Target, an S1-like domain-containing protein from leotiomyceta: MGRPKRDIRAAAEATTTPPDQLAASQSIAKIVKAEGNNLYSCSLPDNRIVLVELAARFRNTIWIKRGGFVLVDLTPAEDHKGKVEGEIVNIVREEREWRKQSYW

Starting minibinder: SNQFLAQLGGAALEAAKKLIPILRRVARKLEKEGLVKSADAFVEFLIEDYIEELFEFYQNMRRNGYSEEEIEETLLFNFGHAARELNQ

This is the structural model for those sequences.
């Protein structure tokens, strides 16, 4: 009882609107493995495996399955926290809508 | 048989003993709502294909202070959405 209630609906709503375009630092990635502590190993479109951290808004609210897709934003090397190379900034839950986008 | 479950000991085994009943309760609620055809089959699917990821999710929520009931509610929300997507 000592923590703020999670906002599961806000987290879910964020997943319903894919961006029109991806920034140069962004990719749609496939979840390879949950590594614990909100860290995930993901496969990029070029098959490179990266370790990324789940954005706080999605922690403890959205379950991300192996083989699912996420939007990652890779960080510059100077900002890395150890081996973490980026952040999961959105989750592909409405695959039908995301697959309509040009970058899919 | 699921190799991940077979390897568990100590605290991990204790946590898995609590997660499986949660999955069963969620599956029965989804079956009652008509979102899955068989709760037992759905649980078998989750255990066979996703138990390691679900176990990590459970442990992370417990580590962050969430109750068993809160974890169940979260999984019900997530599996309800997933079940609706599979039925489309």

All structures and binding effects here are computed predictions, not measurements.

## Trial 1: F57V + R63Y

Binder F57 rests against target W63, while binder R63 only grazes target N37. What does F57V + R63Y do?

Prediction: The pair is predicted to diminish binding greatly, leaving no reliable pose. Valine may be too small to cover the tryptophan, though neither mutation is tested alone.

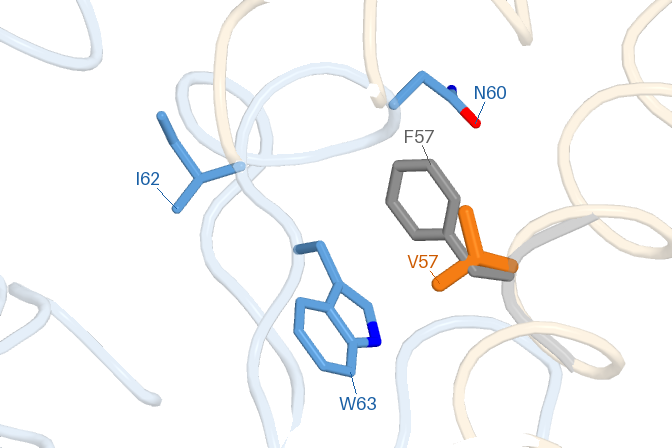
F57V overlaid on the earlier pose near target N60, I62 and W63, with the old side chain gray, the new one orange and target residues blue. The close-ups each come from a single predicted structure, whose polar contacts are dashed; the discussion ignores those that don't recur across predictions.

## Trial 2: Y50L + T74D

Binder Y50 lies against target W63 and K65; binder T74 hydrogen-bonds to target R6 and touches T61. How does Y50L + T74D fare?

Prediction: Modelled binding drops sharply, and the binder's placement is uncertain. Lost aromatic contact or a partly buried charge could be responsible.

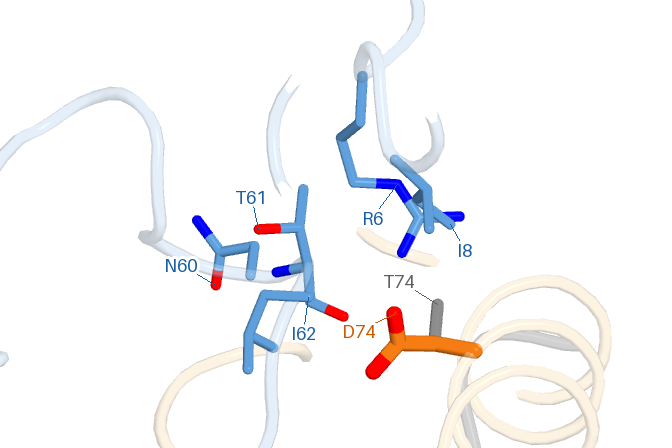
T74D overlaid on the earlier pose near target R6 and T61.

## Trial 3: Y50Q

What happens when Y50Q alone replaces the ring lying against target W63 and K65?

Prediction: It is predicted to boost binding greatly and becomes the best design so far. Q50 keeps those contacts and hydrogen-bonds to the target backbone at R66, while binder E53 and E56 gain bonds to the backbone of target A34 and N38. A flexible, neutral amide probably reaches a partner the ring cannot.

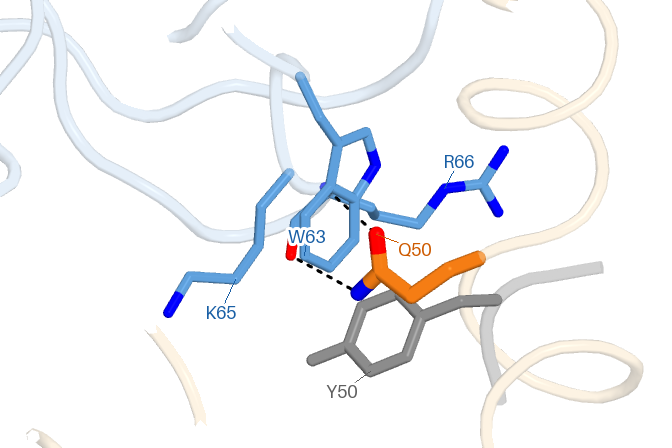
Y50Q beside target W63, K65 and R66.

## Trial 4: N60D + T74Y

Binder N60 hydrogen-bonds to target N38 and N60, and binder T74 to target R6. What follows from N60D + T74Y?

Prediction: Binding is expected to diminish severely, with no dependable pose. Tyrosine may crowd the site, or aspartate may fail to replace a hydrogen-bond donor.

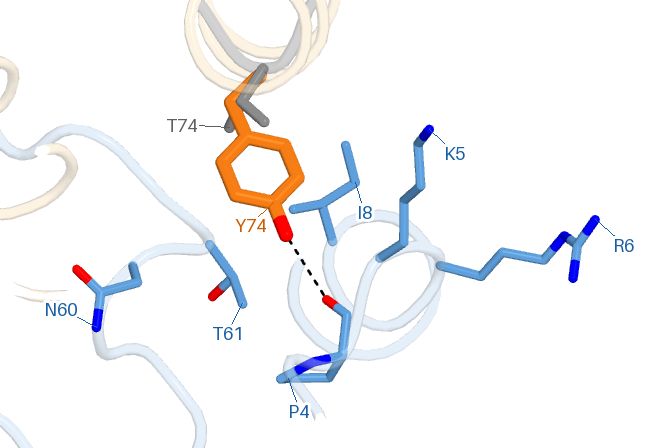
T74Y among target R6, I8 and T61.

## Trial 5: Q50R + F77Y

Binder Q50 contacts target W63, K65 and R66; binder F77 covers target I8 and A12. Does Q50R + F77Y help or hurt?

Prediction: A large loss of binding is predicted. Y77 keeps its contacts, but R50 loses the backbone bond and brings positive charge near target K65 and R66, suggesting repulsion.

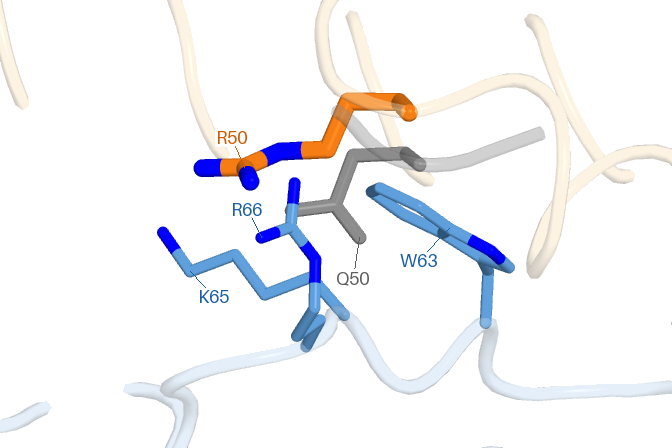
Q50R beside target W63, K65 and R66.

## Trial 6: E56R + N78I

Binder E56 hydrogen-bonds to the target backbone at N37 and N38, as binder N78 does at T61 and W63. What is the effect of E56R + N78I?

Prediction: Computed binding diminishes steeply, and no trustworthy pose emerges. Isoleucine's side chain cannot hydrogen-bond, and arginine replaces an acceptor with a donor; either could matter.

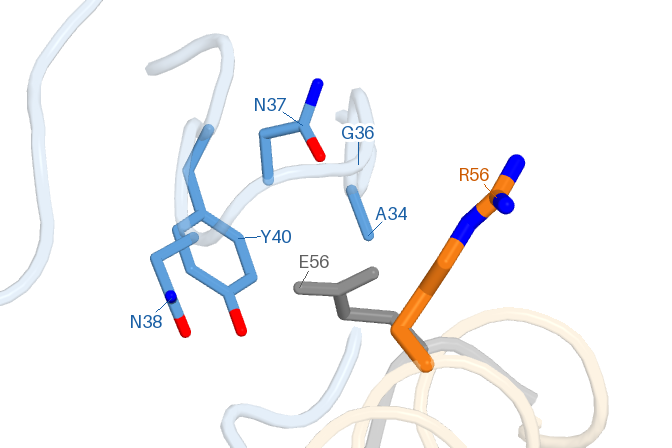
E56R near target G36, N37 and N38.

## Trial 7: Q50Y + E53T

Binder Q50 bonds to the backbone of target R66. Binder E53 forms a salt bridge with that arginine and contacts target K33 and A34. How does Q50Y + E53T compare?

Prediction: It is predicted to diminish binding greatly. T53 hydrogen-bonds to target W63 and the I64 backbone, but the salt bridge and Q50's bond disappear. Undoing Y50Q may explain much of the loss.

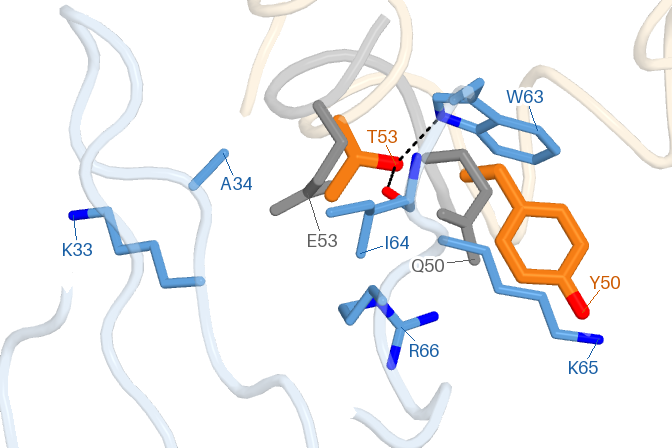
Q50Y + E53T near target W63, I64 and R66.

## Trial 8: Q50W + F79M

Binder Q50 and F79, on neighbouring helices, both touch target W63. What comes of Q50W + F79M?

Prediction: Binding diminishes in the model. Both replacements still touch target W63, but W50 lacks the bond to the target's R66 backbone, a plausible cause.

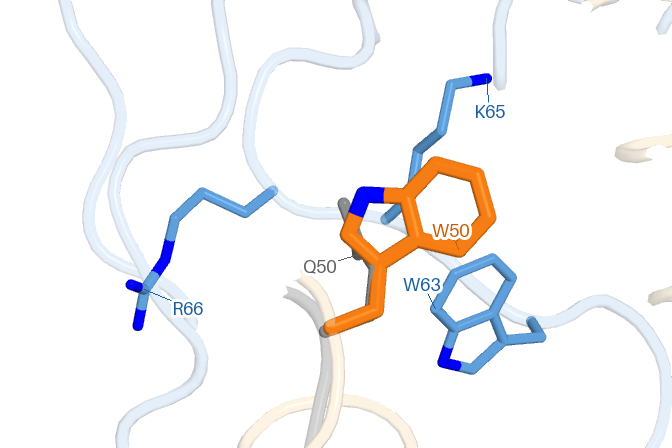
Q50W beside target W63, K65 and R66.

## Trial 9: N78H

Binder N78 hydrogen-bonds to the target backbone at T61 and W63. How does N78H perform?

Prediction: The mutation is expected to diminish binding. Histidine still nestles against target I62 and W63 and bonds to T61, but loses the W63 bond. Asparagine's amide, both donor and acceptor, seems better matched to this loop.

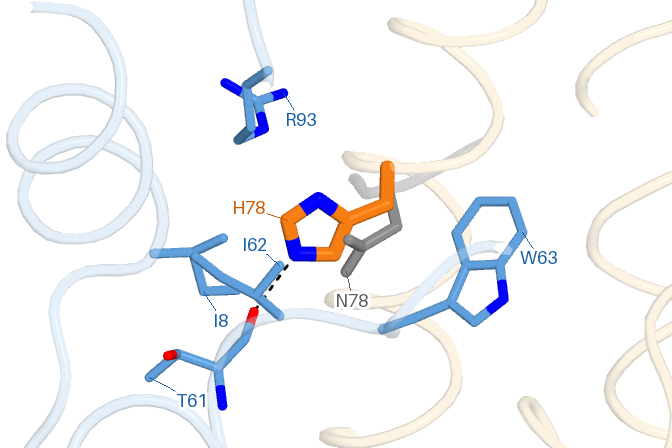
N78H against target T61, I62 and W63.

## Trial 10: N64V + E85D

Binder N64 touches target P4, and binder E85 sits near the similarly charged target E94. What does N64V + E85D bring?

Prediction: Predicted binding falls greatly, and the binder cannot be placed reliably. The earlier contacts do not explain so large an effect.

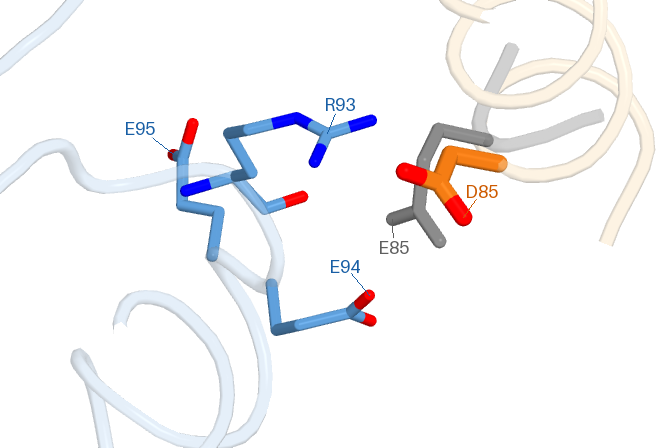
E85D overlaid on the earlier pose near target R93, E94 and E95.

## Trial 11: M61E + F77L

Binder M61 leans on target N60, and binder F77 on the target's helical I8 and A12. Where does M61E + F77L lead?

Prediction: The model gives greatly diminished binding and no convincing pose. Burying a charge or shrinking the hydrophobic contact could each contribute.

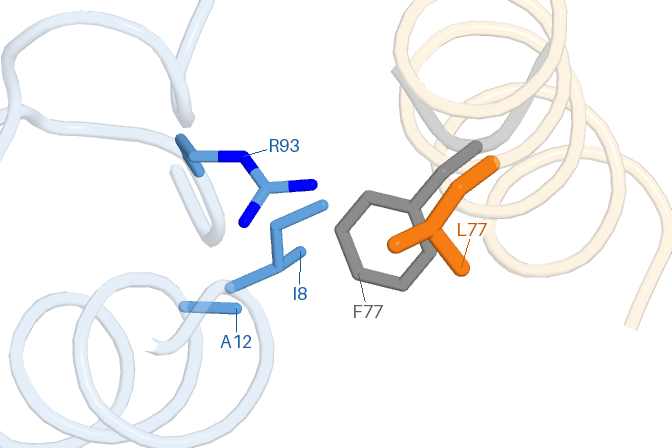
F77L overlaid on the earlier pose near target I8, A12 and R93.

## Trial 12: F57H

Binder F57 now lies along the target loop from N60 to W63. What changes with F57H?

Prediction: This swap is predicted to diminish binding. Histidine touches target N60 and T61 but no longer I62 or W63, which probably need the larger, more hydrophobic ring.

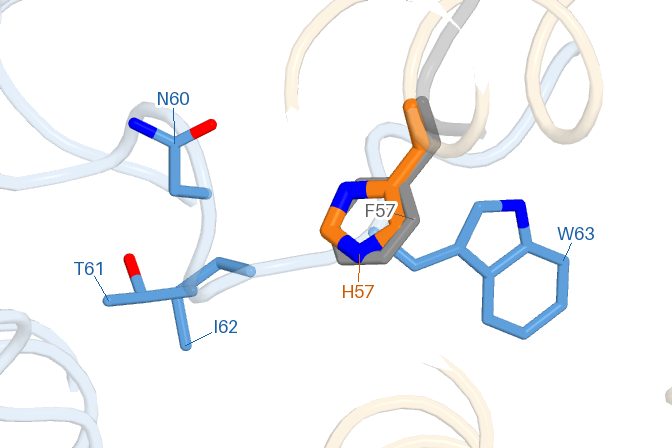
F57H along target N60, T61, I62 and W63.

## Trial 13: Q50Y + E53Q

Binder Q50 and E53 hold target R66 through a backbone hydrogen bond and a salt bridge, respectively. What results from Q50Y + E53Q?

Prediction: Much weaker binding is expected. Q53 bonds to the target's R66 backbone, but the pose shifts, binder E52 loses its own bridge to that arginine, and binder E56 releases the target backbone. Restoring tyrosine probably contributes, as may removing the charge.

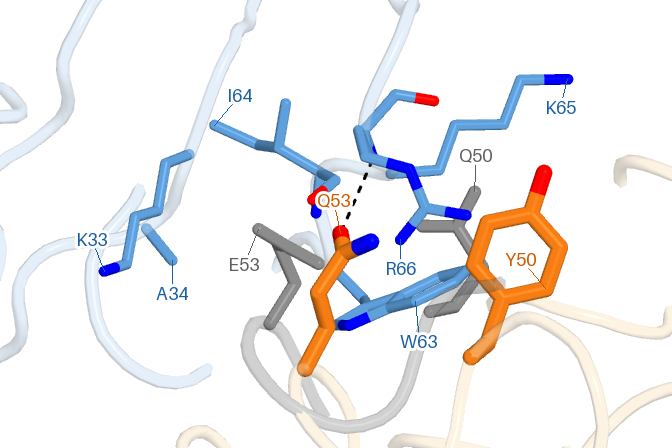
Q50Y + E53Q near target W63, K65 and R66.

## Trial 14: L54V + E56D

Binder L54 touches target W63; binder E56 contacts target A34 and G36 and bonds to the N37 and N38 backbone. How does L54V + E56D fare?

Prediction: The pair is predicted to boost binding and joins Y50Q in the best design so far. V54 still touches target W63, while D56 retains only target A34. These reduced contacts do not explain the gain.

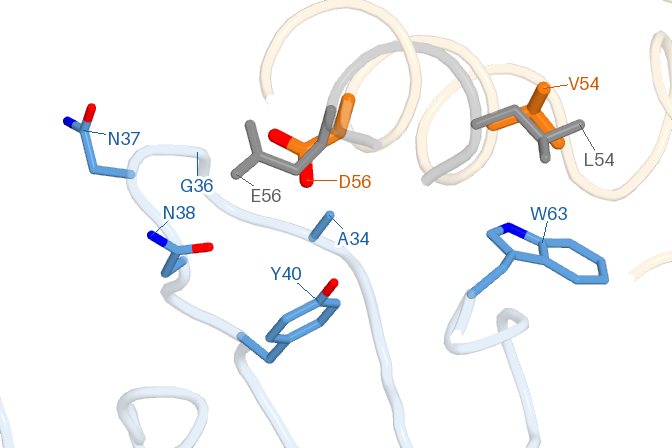
L54V + E56D near target A34, N37, N38 and W63.

## Trial 15: T74Q

Binder T74 hydrogen-bonds to target R6 and rests on T61. What does T74Q do?

Prediction: Computed binding diminishes greatly. Yet glutamine keeps those contacts, reaches target I8 and bonds to the T61 backbone. The contacts leave the loss unexplained, though a longer side chain might fit only with strain.

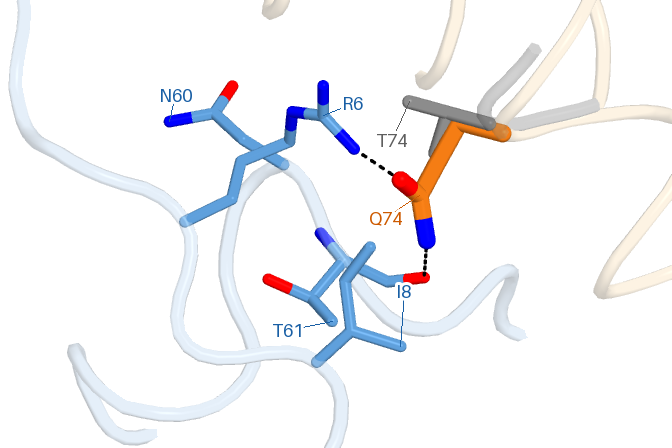
T74Q among target R6, I8 and T61.

## Trial 16: E53T + A82F

Binder E53 bonds to the backbone of target A34 and pairs with R66; binder A82 scarcely reaches target W63. What follows from E53T + A82F?

Prediction: A boost in binding is predicted, and both mutations enter the best design so far. T53 hydrogen-bonds to target W63, F82 covers target W63 and K65, and binder D49 takes up a salt bridge with target R66. Enclosing the tryptophan more fully may help, though neither mutation is isolated.

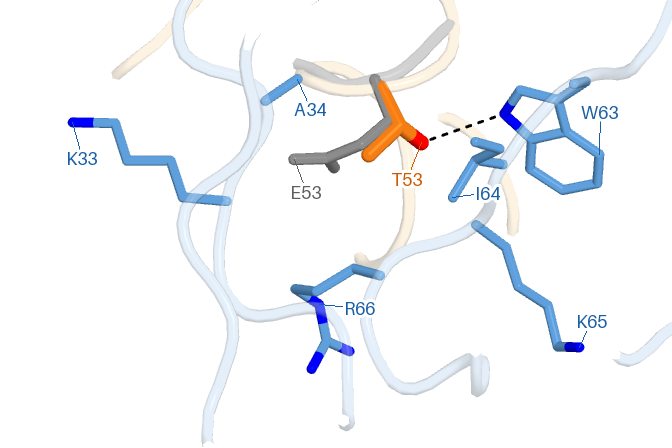
E53T near target A34, W63 and R66.

## Trial 17: D49N + M61L

Binder D49 forms a salt bridge with target R66, and binder M61 touches target N60. How does D49N + M61L compare?

Prediction: Modelled binding is essentially unchanged, and the pair is not kept. N49 loses the bridge but retains a backbone bond, while L61 preserves methionine's contact. The bridge may be dispensable, unless the effects cancel.

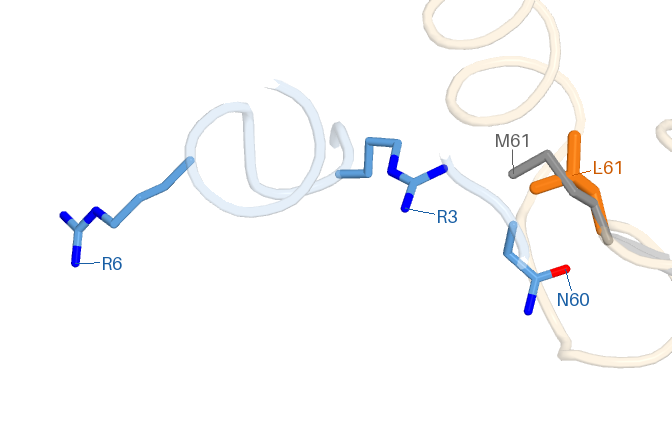
M61L near target R3, R6 and N60.

## Trial 18: E70Q

Binder E70 forms a salt bridge with target R3. What is the effect of E70Q?

Prediction: Binding is expected to hold about level, so E70 stays. Q70 makes a backbone hydrogen bond with target R6, perhaps offsetting the lost bridge.

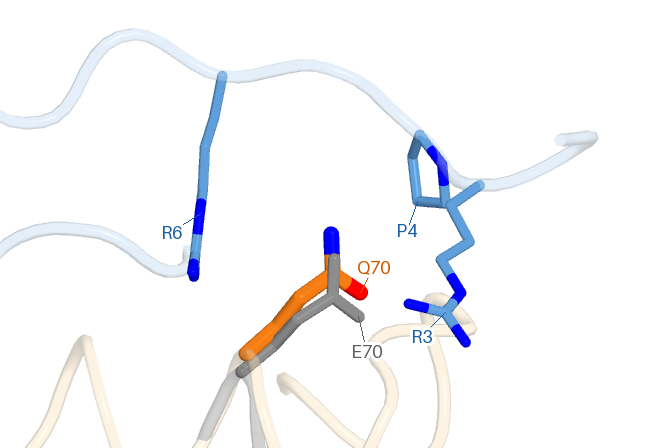
E70Q near target R3, P4 and R6.

## What the predictions favor

The best design overall carries Y50Q + E53T + L54V + E56D + A82F: SNQFLAQLGGAALEAAKKLIPILRRVARKLEKEGLVKSADAFVEFLIEDQIETVFDFYQNMRRNGYSEEEIEETLLFNFGHFARELNQ

Its interface is modelled with confidence, and it is predicted to bind far better than the start.

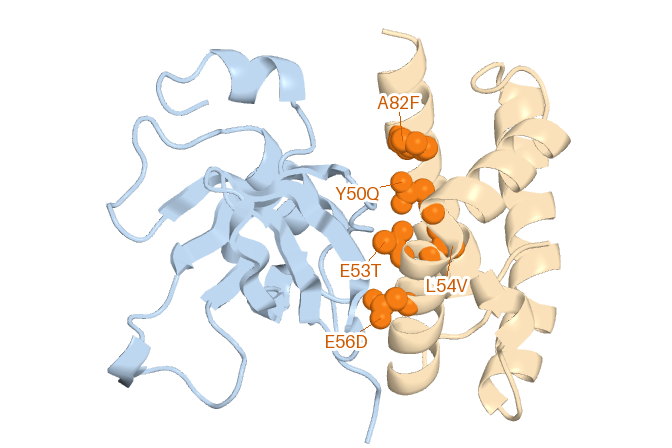
The final complex, with the target pale blue, the binder pale orange and side chains differing from the start as orange spheres.

The predictions favor surrounding target W63 with hydrophobic binder residues: V54, F57, F79 and F82. Neutral polar groups complete the site, with binder T53 bonding to the tryptophan and the amides of binder Q50 and N78 engaging the target backbone. Farther out, the favored binder has a short acid, D56, by target A34 and G36; a compact hydroxyl residue, T74, by target R6; a nonpolar residue at position 61; and aromatic F77 over target I8 and A12.

The predictions disfavor tyrosine at binder position 50, histidine at 57 or 78, and glutamine at 74. Paired mutations also suggest avoiding tryptophan or positive charge at 50, beside target K65 and R66. The salt bridges from binder D49 and E70 appear less important than a close fit around the target's W63 loop.